A histidine on a strand of the target, the 2',3'-cyclic-nucleotide 3'-phosphodiesterase of Coemansia, meets a 70-residue minibinder in two ways: its backbone pairs with a binder strand, and a binder tryptophan rests against it.

Target sequence: MSKKYSLWLCPSQDSTAFSFISSIINQFAQSINSPQFSPHLTLFSPIRADTDKEALDQVVEYANKLREHEFTDLSVNIVDVGTGHRFHHCLFLEEMRGPLVDANSIACKHWAAASQSPYRPHVSLVYGEYDTEKLNSLQRQVRAMLPTDMAQVSFKTNKIYVVETSGACAQWYIAGHVTL

Starting binder: MPWLIYRDERGNEIGLPISAEQARRLAGEPNVRIEEAGSLLTPEQRERNREAIASGQIMPFSEQERIARR

The predicted pose of the binder on its target:
Amino acid sequence: MSKKYSLWLCPSQDSTAFSFISSIINQFAQSINSPQFSPHLTLFSPIRADTDKEALDQVVEYANKLREHEFTDLSVNIVDVGTGHRFHHCLFLEEMRGPLVDANSIACKHWAAASQSPYRPHVSLVYGEYDTEKLNSLQRQVRAMLPTDMAQVSFKTNKIYVVETSGACAQWYIAGHVTL
Amino acid sequence: MPWLIYRDERGNEIGLPISAEQARRLAGEPNVRIEEAGSLLTPEQRERNREAIASGQIMPFSEQERIARR
């Protein structure tokens, strides 16, 4: 059975965005038993490969296509807090849907993935399933934690992390990264 | 944790996570760089997730997928 990989954009560990997002993820892990995980935005998933090296080779070719389209870095610009009723799309920071949509479209063509719904870039804070009243309460809590200036939870990176995401979040690992 | 940073034959810069022992063996090699960078989870965070799953505080990911498909 082939492995499943995801492409992640991550704030650097010494950044303000990392600190804010990590604090929120960890707070909810404590208060509502949500999983702990590193702050990230998924740029594209799934990538299928038998080995970490095979996955990395595929991502090197994708990075070359991004460079051909003049991407030298990728910005994650947070604009709001969102909620949803799907377990993996539950409580999250919403990204502005600018250049990352183009980068995702290039990935869809590279991996010949069907475009079945709009790509909605986001940074998850909680995985779970809650009713509307609880989600509204959680959303208000997040908004009270966030800085007035969303730049403090936004970030830029030139690294695309290749993460093996077949199993539970505790089993996820970085196979490597490719620099634009 | 240590990362090996190198360029492949085509000039692409690639990072791979490596062990402390591998980092020591590769120290001083002329065409590579060793960097310290964070991991997805610290060992403490991984253990907390495992303990929470084992005690029933959080649902395993495979069970979460099963419920989400109902």
């Amino acid at each position: 059975m082939s492995k499943k990989y995801s492409l992640w954009l991550c704030p650097s560990q010494d950044s303000t965005a990392f600190s804010f997002i990590s604090s929120i993820i960890n707070q909810f892990a404590q208060s509502i038993n949500s999983p702990q995980f590193s702050p990230h935005l998924t740029l594209f998933s799934p990538i299928r490969a038998d080995t970490d090296k095979e996955a990395l080779d595929q991502v090197v070719e994708y990075a070359n296509k991004l460079r051909e389209h003049e991407f030298t870095d990728l910005s994650v610009n947070i604009v709001d807090v969102g909620t949803g009723h799907r377990f993996h799309h539950c409580l999250f920071l919403e990204e502005m849907r600018g250049p990352l949509v183009d980068a995702n479209s290039i990935a869809c063509k590279h991996w010949a993935a069907a475009s079945q719904s709009p790509y909605r870039p986001h940074v998850s804070l909680v995985y779970g399933e809650y009713d509307t009243e609880k989600l509204n309460s959680l959303q208000r809590q997040v908004r009270a934690m966030l800085p007035t200036d969303m730049a403090q939870v936004s970030f830029k990176t030139n690294k695309i992390y290749v993460v093996e995401t077949s199993g539970a979040c505790a089993q996820w690992y970085i196979a490597g990264h490719v620099t634009l | 944790m240590p990362w090996l940073i190198y360029r492949d034959e085509r000039g692409n810069e690639i990072g791979l996570p490596i062990s402390a022992e591998q980092a020591r063996r590769l120290a001083g090699e002329p065409n590579v760089r060793i960097e310290e960078a964070g991991s997805l989870l610290t060992p403490e965070q991984r253990e907390r997730n495992r303990e929470a799953i084992a005690s029933g505080q959080i649902m395993p990911f495979s069970e979460q997928e099963r419920i989400a498909r109902r």

The histidine is target H177, and its partners are binder G15 and W3. Elsewhere, binder R10 forms a salt bridge with target E61, and the binder's second helix lies by target Q36. All structures and outcomes here are computed predictions, not assay results. Edited positions always belong to the binder.

## Positions 10, 57 and 61

The edits are R to L at position 10, Q to H at 57 and F to L at 61. The old residues meet target E61, N33 and A168, respectively. Against the starting design, predicted binding is judged worse, and the edits are dropped. The variant cannot be placed reliably, so loss of the salt bridge is only a possible cause.

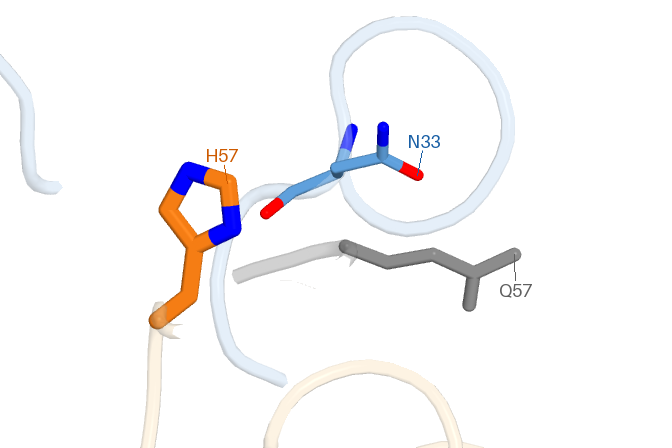
Q to H at position 57, overlaid on the earlier pose, with the old side chain gray, the new orange and target N33 blue. The close-ups each come from a single predicted structure, whose polar contacts are dashed; only those that persist from model to model count as bonds in the text.

## Positions 13 and 14

This variant has E to A at position 13 and I to K at 14. Binder E13 hydrogen-bonds to target T179, and binder I14 lies against target V60. This form is predicted to grip far less tightly and is discarded. No dependable pose emerges, but a charge beside a nonpolar valine could unsettle the paired strands.

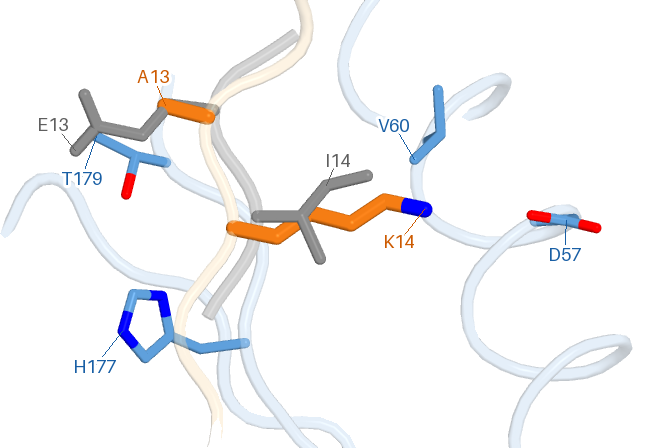
E to A at position 13 and I to K at 14, with target D57, V60, H177 and T179.

## Positions 49 and 57

N to Q at position 49 comes with Q to E at 57. The asparagine bonds to the backbone of target Q36, and the old glutamine touches target N33. The variant is expected to bind far more strongly and becomes the best design so far.

The pose shifts. Binder Q49 lies against target Y173 and bonds to the backbone of target I174, while binder E57 only grazes target K3, D52 and Y173. Glutamine's extra methylene may let its amide reach this strand, though neither edit is tested alone.

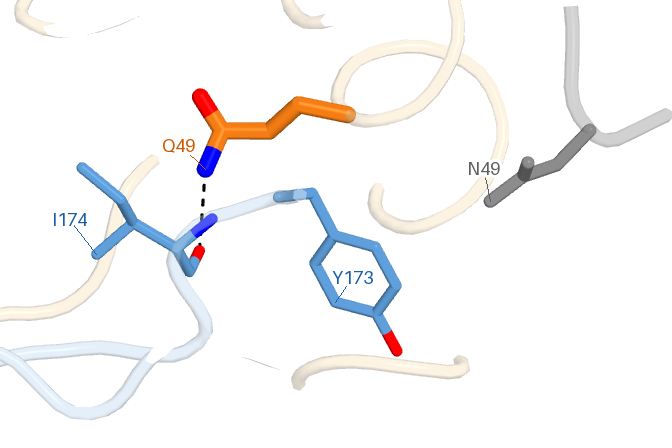
N to Q at position 49, the old binder overlaid on the new pose, with target Y173 and I174.

## Positions 48 and 49

The edits are R to H at position 48, which touches target Q171 and Y173, and Q to L at 49, which meets target Y173 and I174. Compared with the best design so far, computed binding is far worse, so neither is kept.

The histidine retains its neighbours and bonds to the backbone of target Q171. Leucine still touches target Y173 but has no amide to offer target I174, a plausible part of the cost.

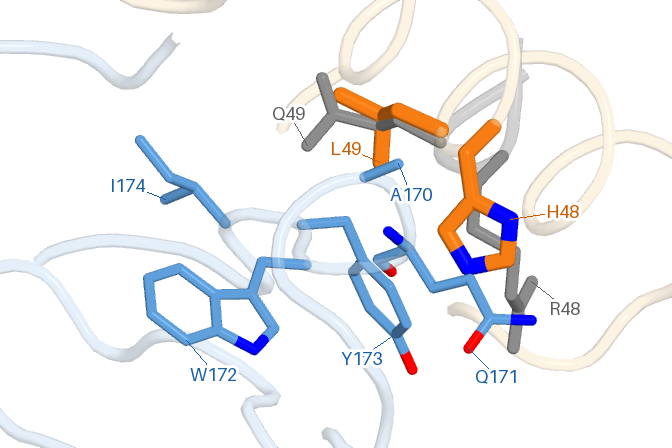
R to H at position 48 and Q to L at 49, with target A170 through I174.

## Positions 39 and 44

S to L at position 39 accompanies E to V at 44. The serine's backbone bonds to target Q13, and the glutamate touches target A170. The modelled grip is about as tight, and the best design so far stands.

Leucine meets target S38 and I174, and valine stays on target A170. Neighbouring binder L40 exchanges partners, so gains and losses may cancel.

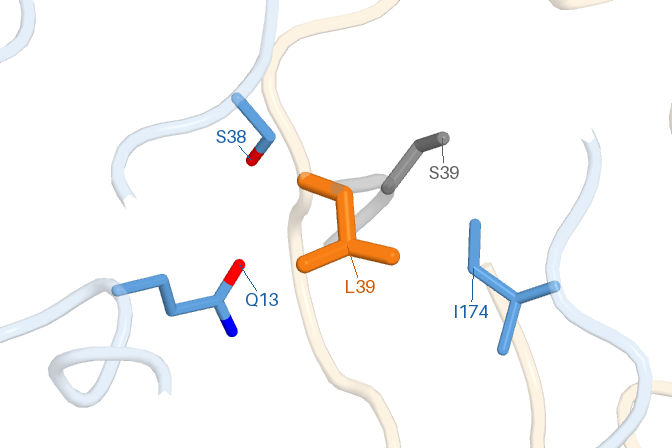
S to L at position 39, with target Q13, S38 and I174.

## Positions 15, 49 and 57

This variant combines G to R at position 15, Q to G at 49 and E to R at 57. The old residues respectively pair with target H177, bond to target I174 and sit near target K3. It is predicted to bind far less strongly and is set aside.

With no trustworthy pose, explanations are tentative. Arginine might crowd the strand pairing, while glycine removes an amide and tends to weaken helices.

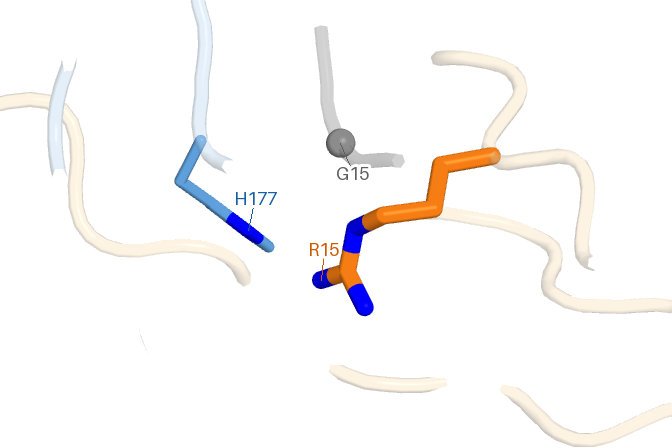
G to R at position 15, overlaid on the earlier pose, with target H177.

## Positions 16 and 40

The edit L to I is made at both positions 16 and 40. The first leucine hardly reaches the target, while the second nestles among target C10, Q13, Y161 and I174. Predicted binding is judged worse, and both leucines stay.

Binder I16 remains peripheral, and binder I40 trades target Q13 for F18. Branching close to the backbone may suit this pocket less well.

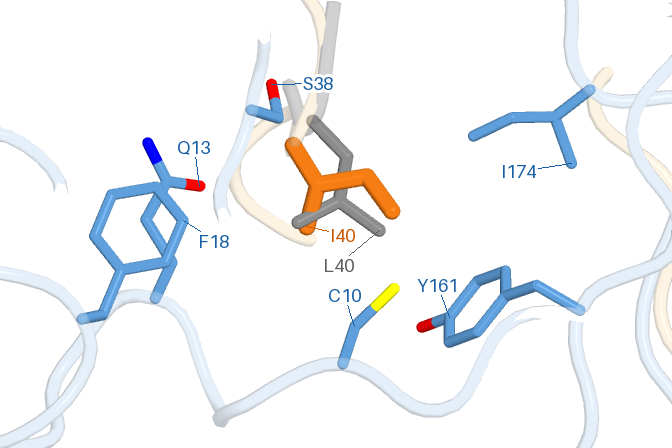
L to I at position 40, with target C10, Q13, F18, S38, Y161 and I174.

## Positions 48 and 57

R to H at position 48 returns, now with E to H at 57. The arginine lies along target Q171 and Y173, and the glutamate skims target K3, D52 and Y173. This form is computed to hold less tightly and is not retained.

Binder H48 bonds to the backbone of target Q171, but neither histidine reaches target Y173. Reduced coverage of that ring may outweigh the added bond.

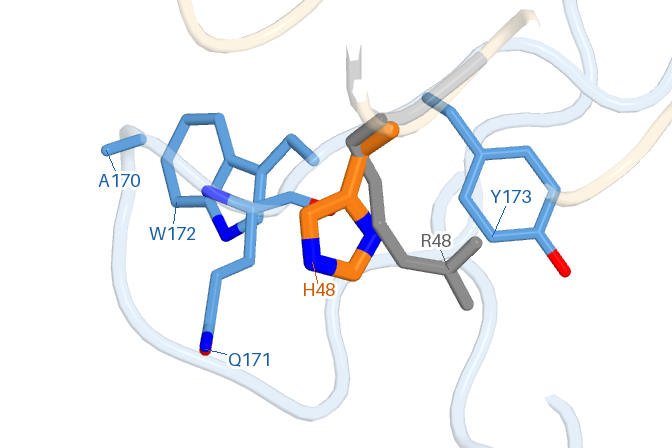
R to H at position 48, with target A170, Q171, W172 and Y173.

## Positions 40 and 48

The edits are L to V at position 40, in the pocket beside target Q13, and R to Y at 48, against target Q171 and Y173. The variant is expected to bind far more weakly and is dropped.

Valine keeps most of the pocket but loses target Q13. Tyrosine touches only target Q171, and binder A52 also parts from target Y173. Poorer packing at either site could be responsible.

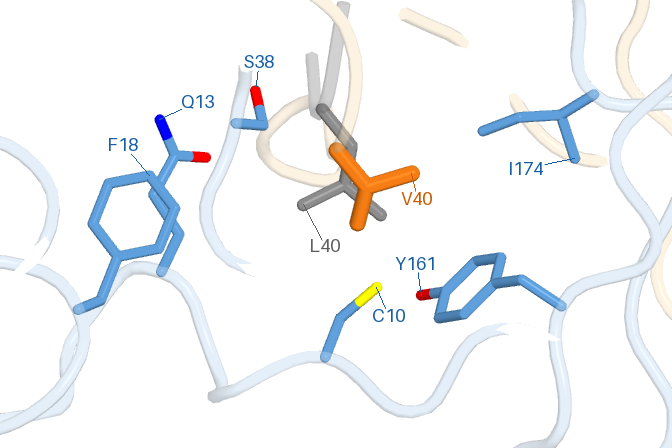
L to V at position 40, with target C10, Q13, F18, S38, Y161 and I174.

## Positions 5 and 39

I to S at position 5 joins S to T at 39. The isoleucine brushes target H177, and the serine's backbone bonds to target Q13. Modelled binding comes out worse, so neither edit carries forward.

Threonine preserves the bond, and binder S5 has no lasting target contact. These small differences do not explain the result; serine may support the binder's own fold less well.

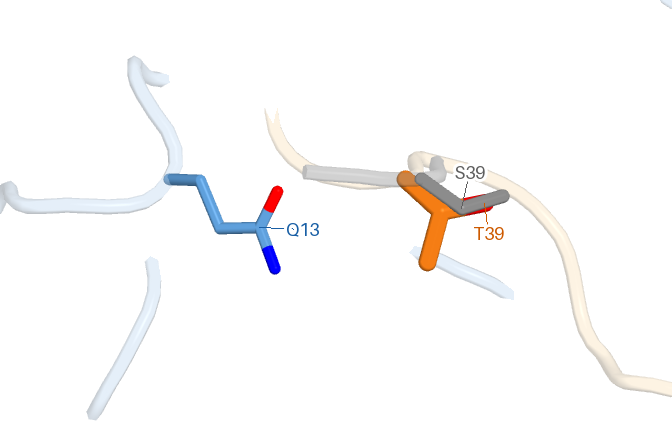
S to T at position 39, with target Q13.

## Positions 14, 52 and 57

This variant has I to V at position 14, A to F at 52 and E to D at 57. The old residues lie on target V60, on target Y173 and near target K3, respectively. Its predicted grip is looser, and it is set aside.

Phenylalanine adds contact with target D52 and A175, but the shortened side chains withdraw, and binder I58 loses target Y173 and A175. The ring may displace existing packing.

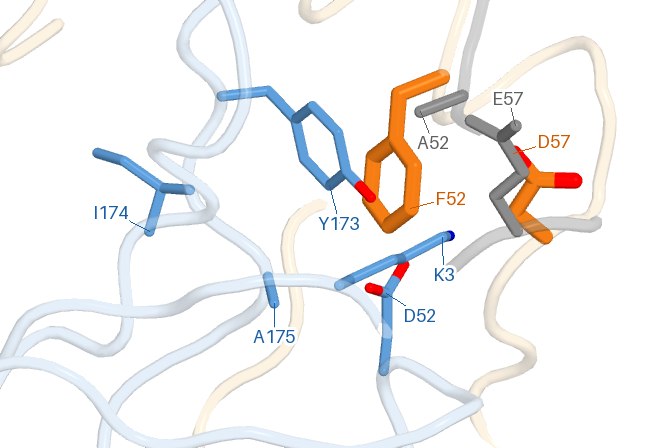
A to F at position 52 and E to D at 57, with target K3, D52, Y173, I174 and A175.

## Positions 2, 38 and 64

The edits are P to Y at position 2, G to P at 38 and Q to L at 64. Only the glycine has a steady partner, target Q13, through a backbone hydrogen bond. The variant is expected to bind more strongly and becomes the best design so far.

Binder P38 keeps the bond and also leans on target Q13, binder M59 gains target K53, and binder Y2 and L64 make no persistent contact. Proline may stiffen the loop favorably, although its contribution is not isolated.

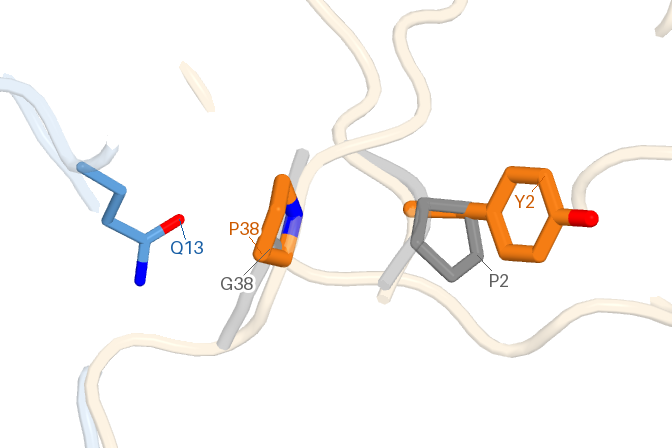
G to P at position 38 and P to Y at 2, with target Q13.

## Positions 3, 49 and 57

W to E at position 3 comes with Q to M at 49 and E to M at 57. The tryptophan spans target Y161, I174, G176 and H177, and the glutamine bonds to target I174. Binder E57, though close to like-charged target D52, now forms a salt bridge with target K3 and bonds to target Y173. Computed binding is judged worse, and the edits are discarded.

Binder E3 merely hydrogen-bonds to target H177. Both methionines touch target Y173 without the former polar bonds. Lost aromatic packing and lost bonds may each contribute.

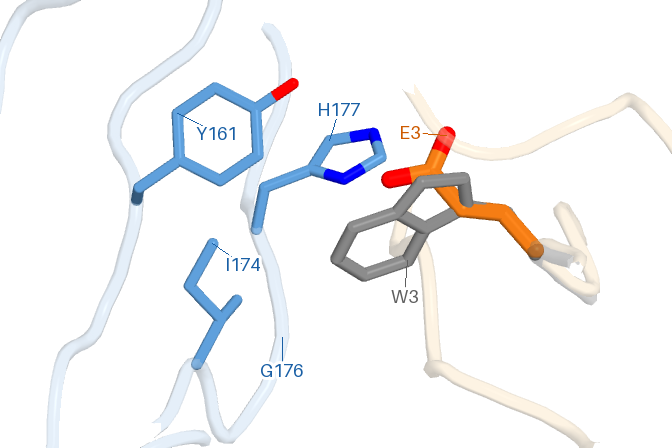
W to E at position 3, with target Y161, I174, G176 and H177.

## Positions 10 and 45

The edits are R to L at position 10, the partner of target E61, and Q to L at 45, which bonds to the backbone of target C169 and touches target A170 and W172. This form is predicted to grip less tightly and is not kept.

Binder L10 has no stable partner, and binder L45 retains only target A170. Leucine's inability to replace either polar interaction is a likely reason.

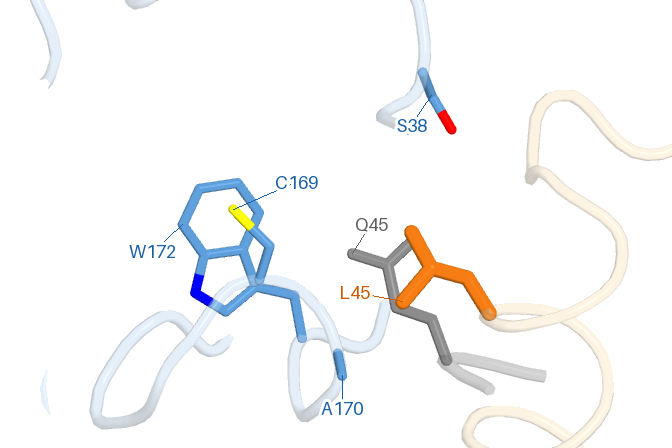
Q to L at position 45, with target S38, C169, A170 and W172.

## Positions 3 and 10

W to L at position 3 alters the residue spanning target Y161 and H177, and R to Y at 10 alters the partner of target E61. The variant is expected to bind less strongly and is dropped.

Leucine reaches only target Y161, and tyrosine finds no consistent contact. Both the smaller footprint and the missing charge may matter.

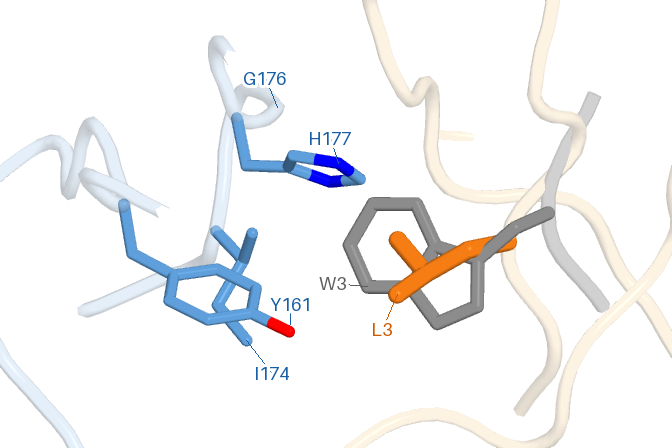
W to L at position 3, with target Y161, I174, G176 and H177.

## The resulting design

The overall best carries P to Y at position 2, G to P at 38, N to Q at 49, Q to E at 57 and Q to L at 64. Its interface is modelled with confidence, and its predicted binding is far better than that of the starting design.

Final binder: MYWLIYRDERGNEIGLPISAEQARRLAGEPNVRIEEAPSLLTPEQRERQREAIASGEIMPFSELERIARR

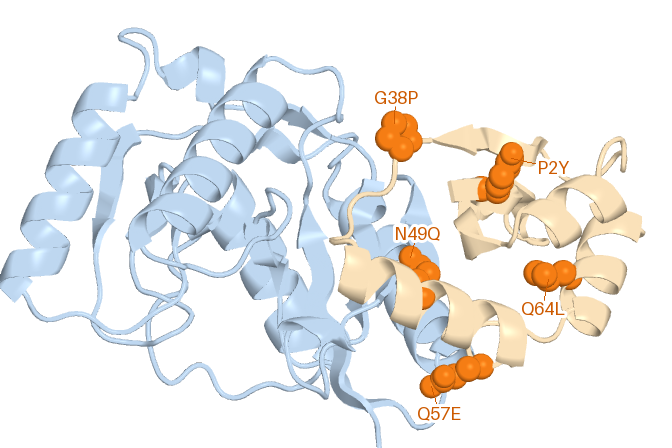
The whole final complex, target pale blue and binder pale orange, with side chains that differ from the start as orange spheres.

The predictions favor a binder that covers the target strand from Y173 to T179, though grouped edits make each preference an inference. On the binder, G15 and E13 supply backbone pairing, flanked by nonpolar I14 and a broad aromatic at position 3. The loop does best with proline at 38 and leucine at 40. Around target Y173, the favored set is arginine at 48, glutamine at 49, a small residue at 52 and glutamate at 57. Glutamine at 45 and arginine at 10 add polar anchors, while positions 39 and 44 tolerate a joint nonpolar change.

The predictions disfavor trading these polar anchors for hydrophobic side chains, placing long positive residues at 14 or 15, shrinking position 3, or putting isoleucine or valine at 40.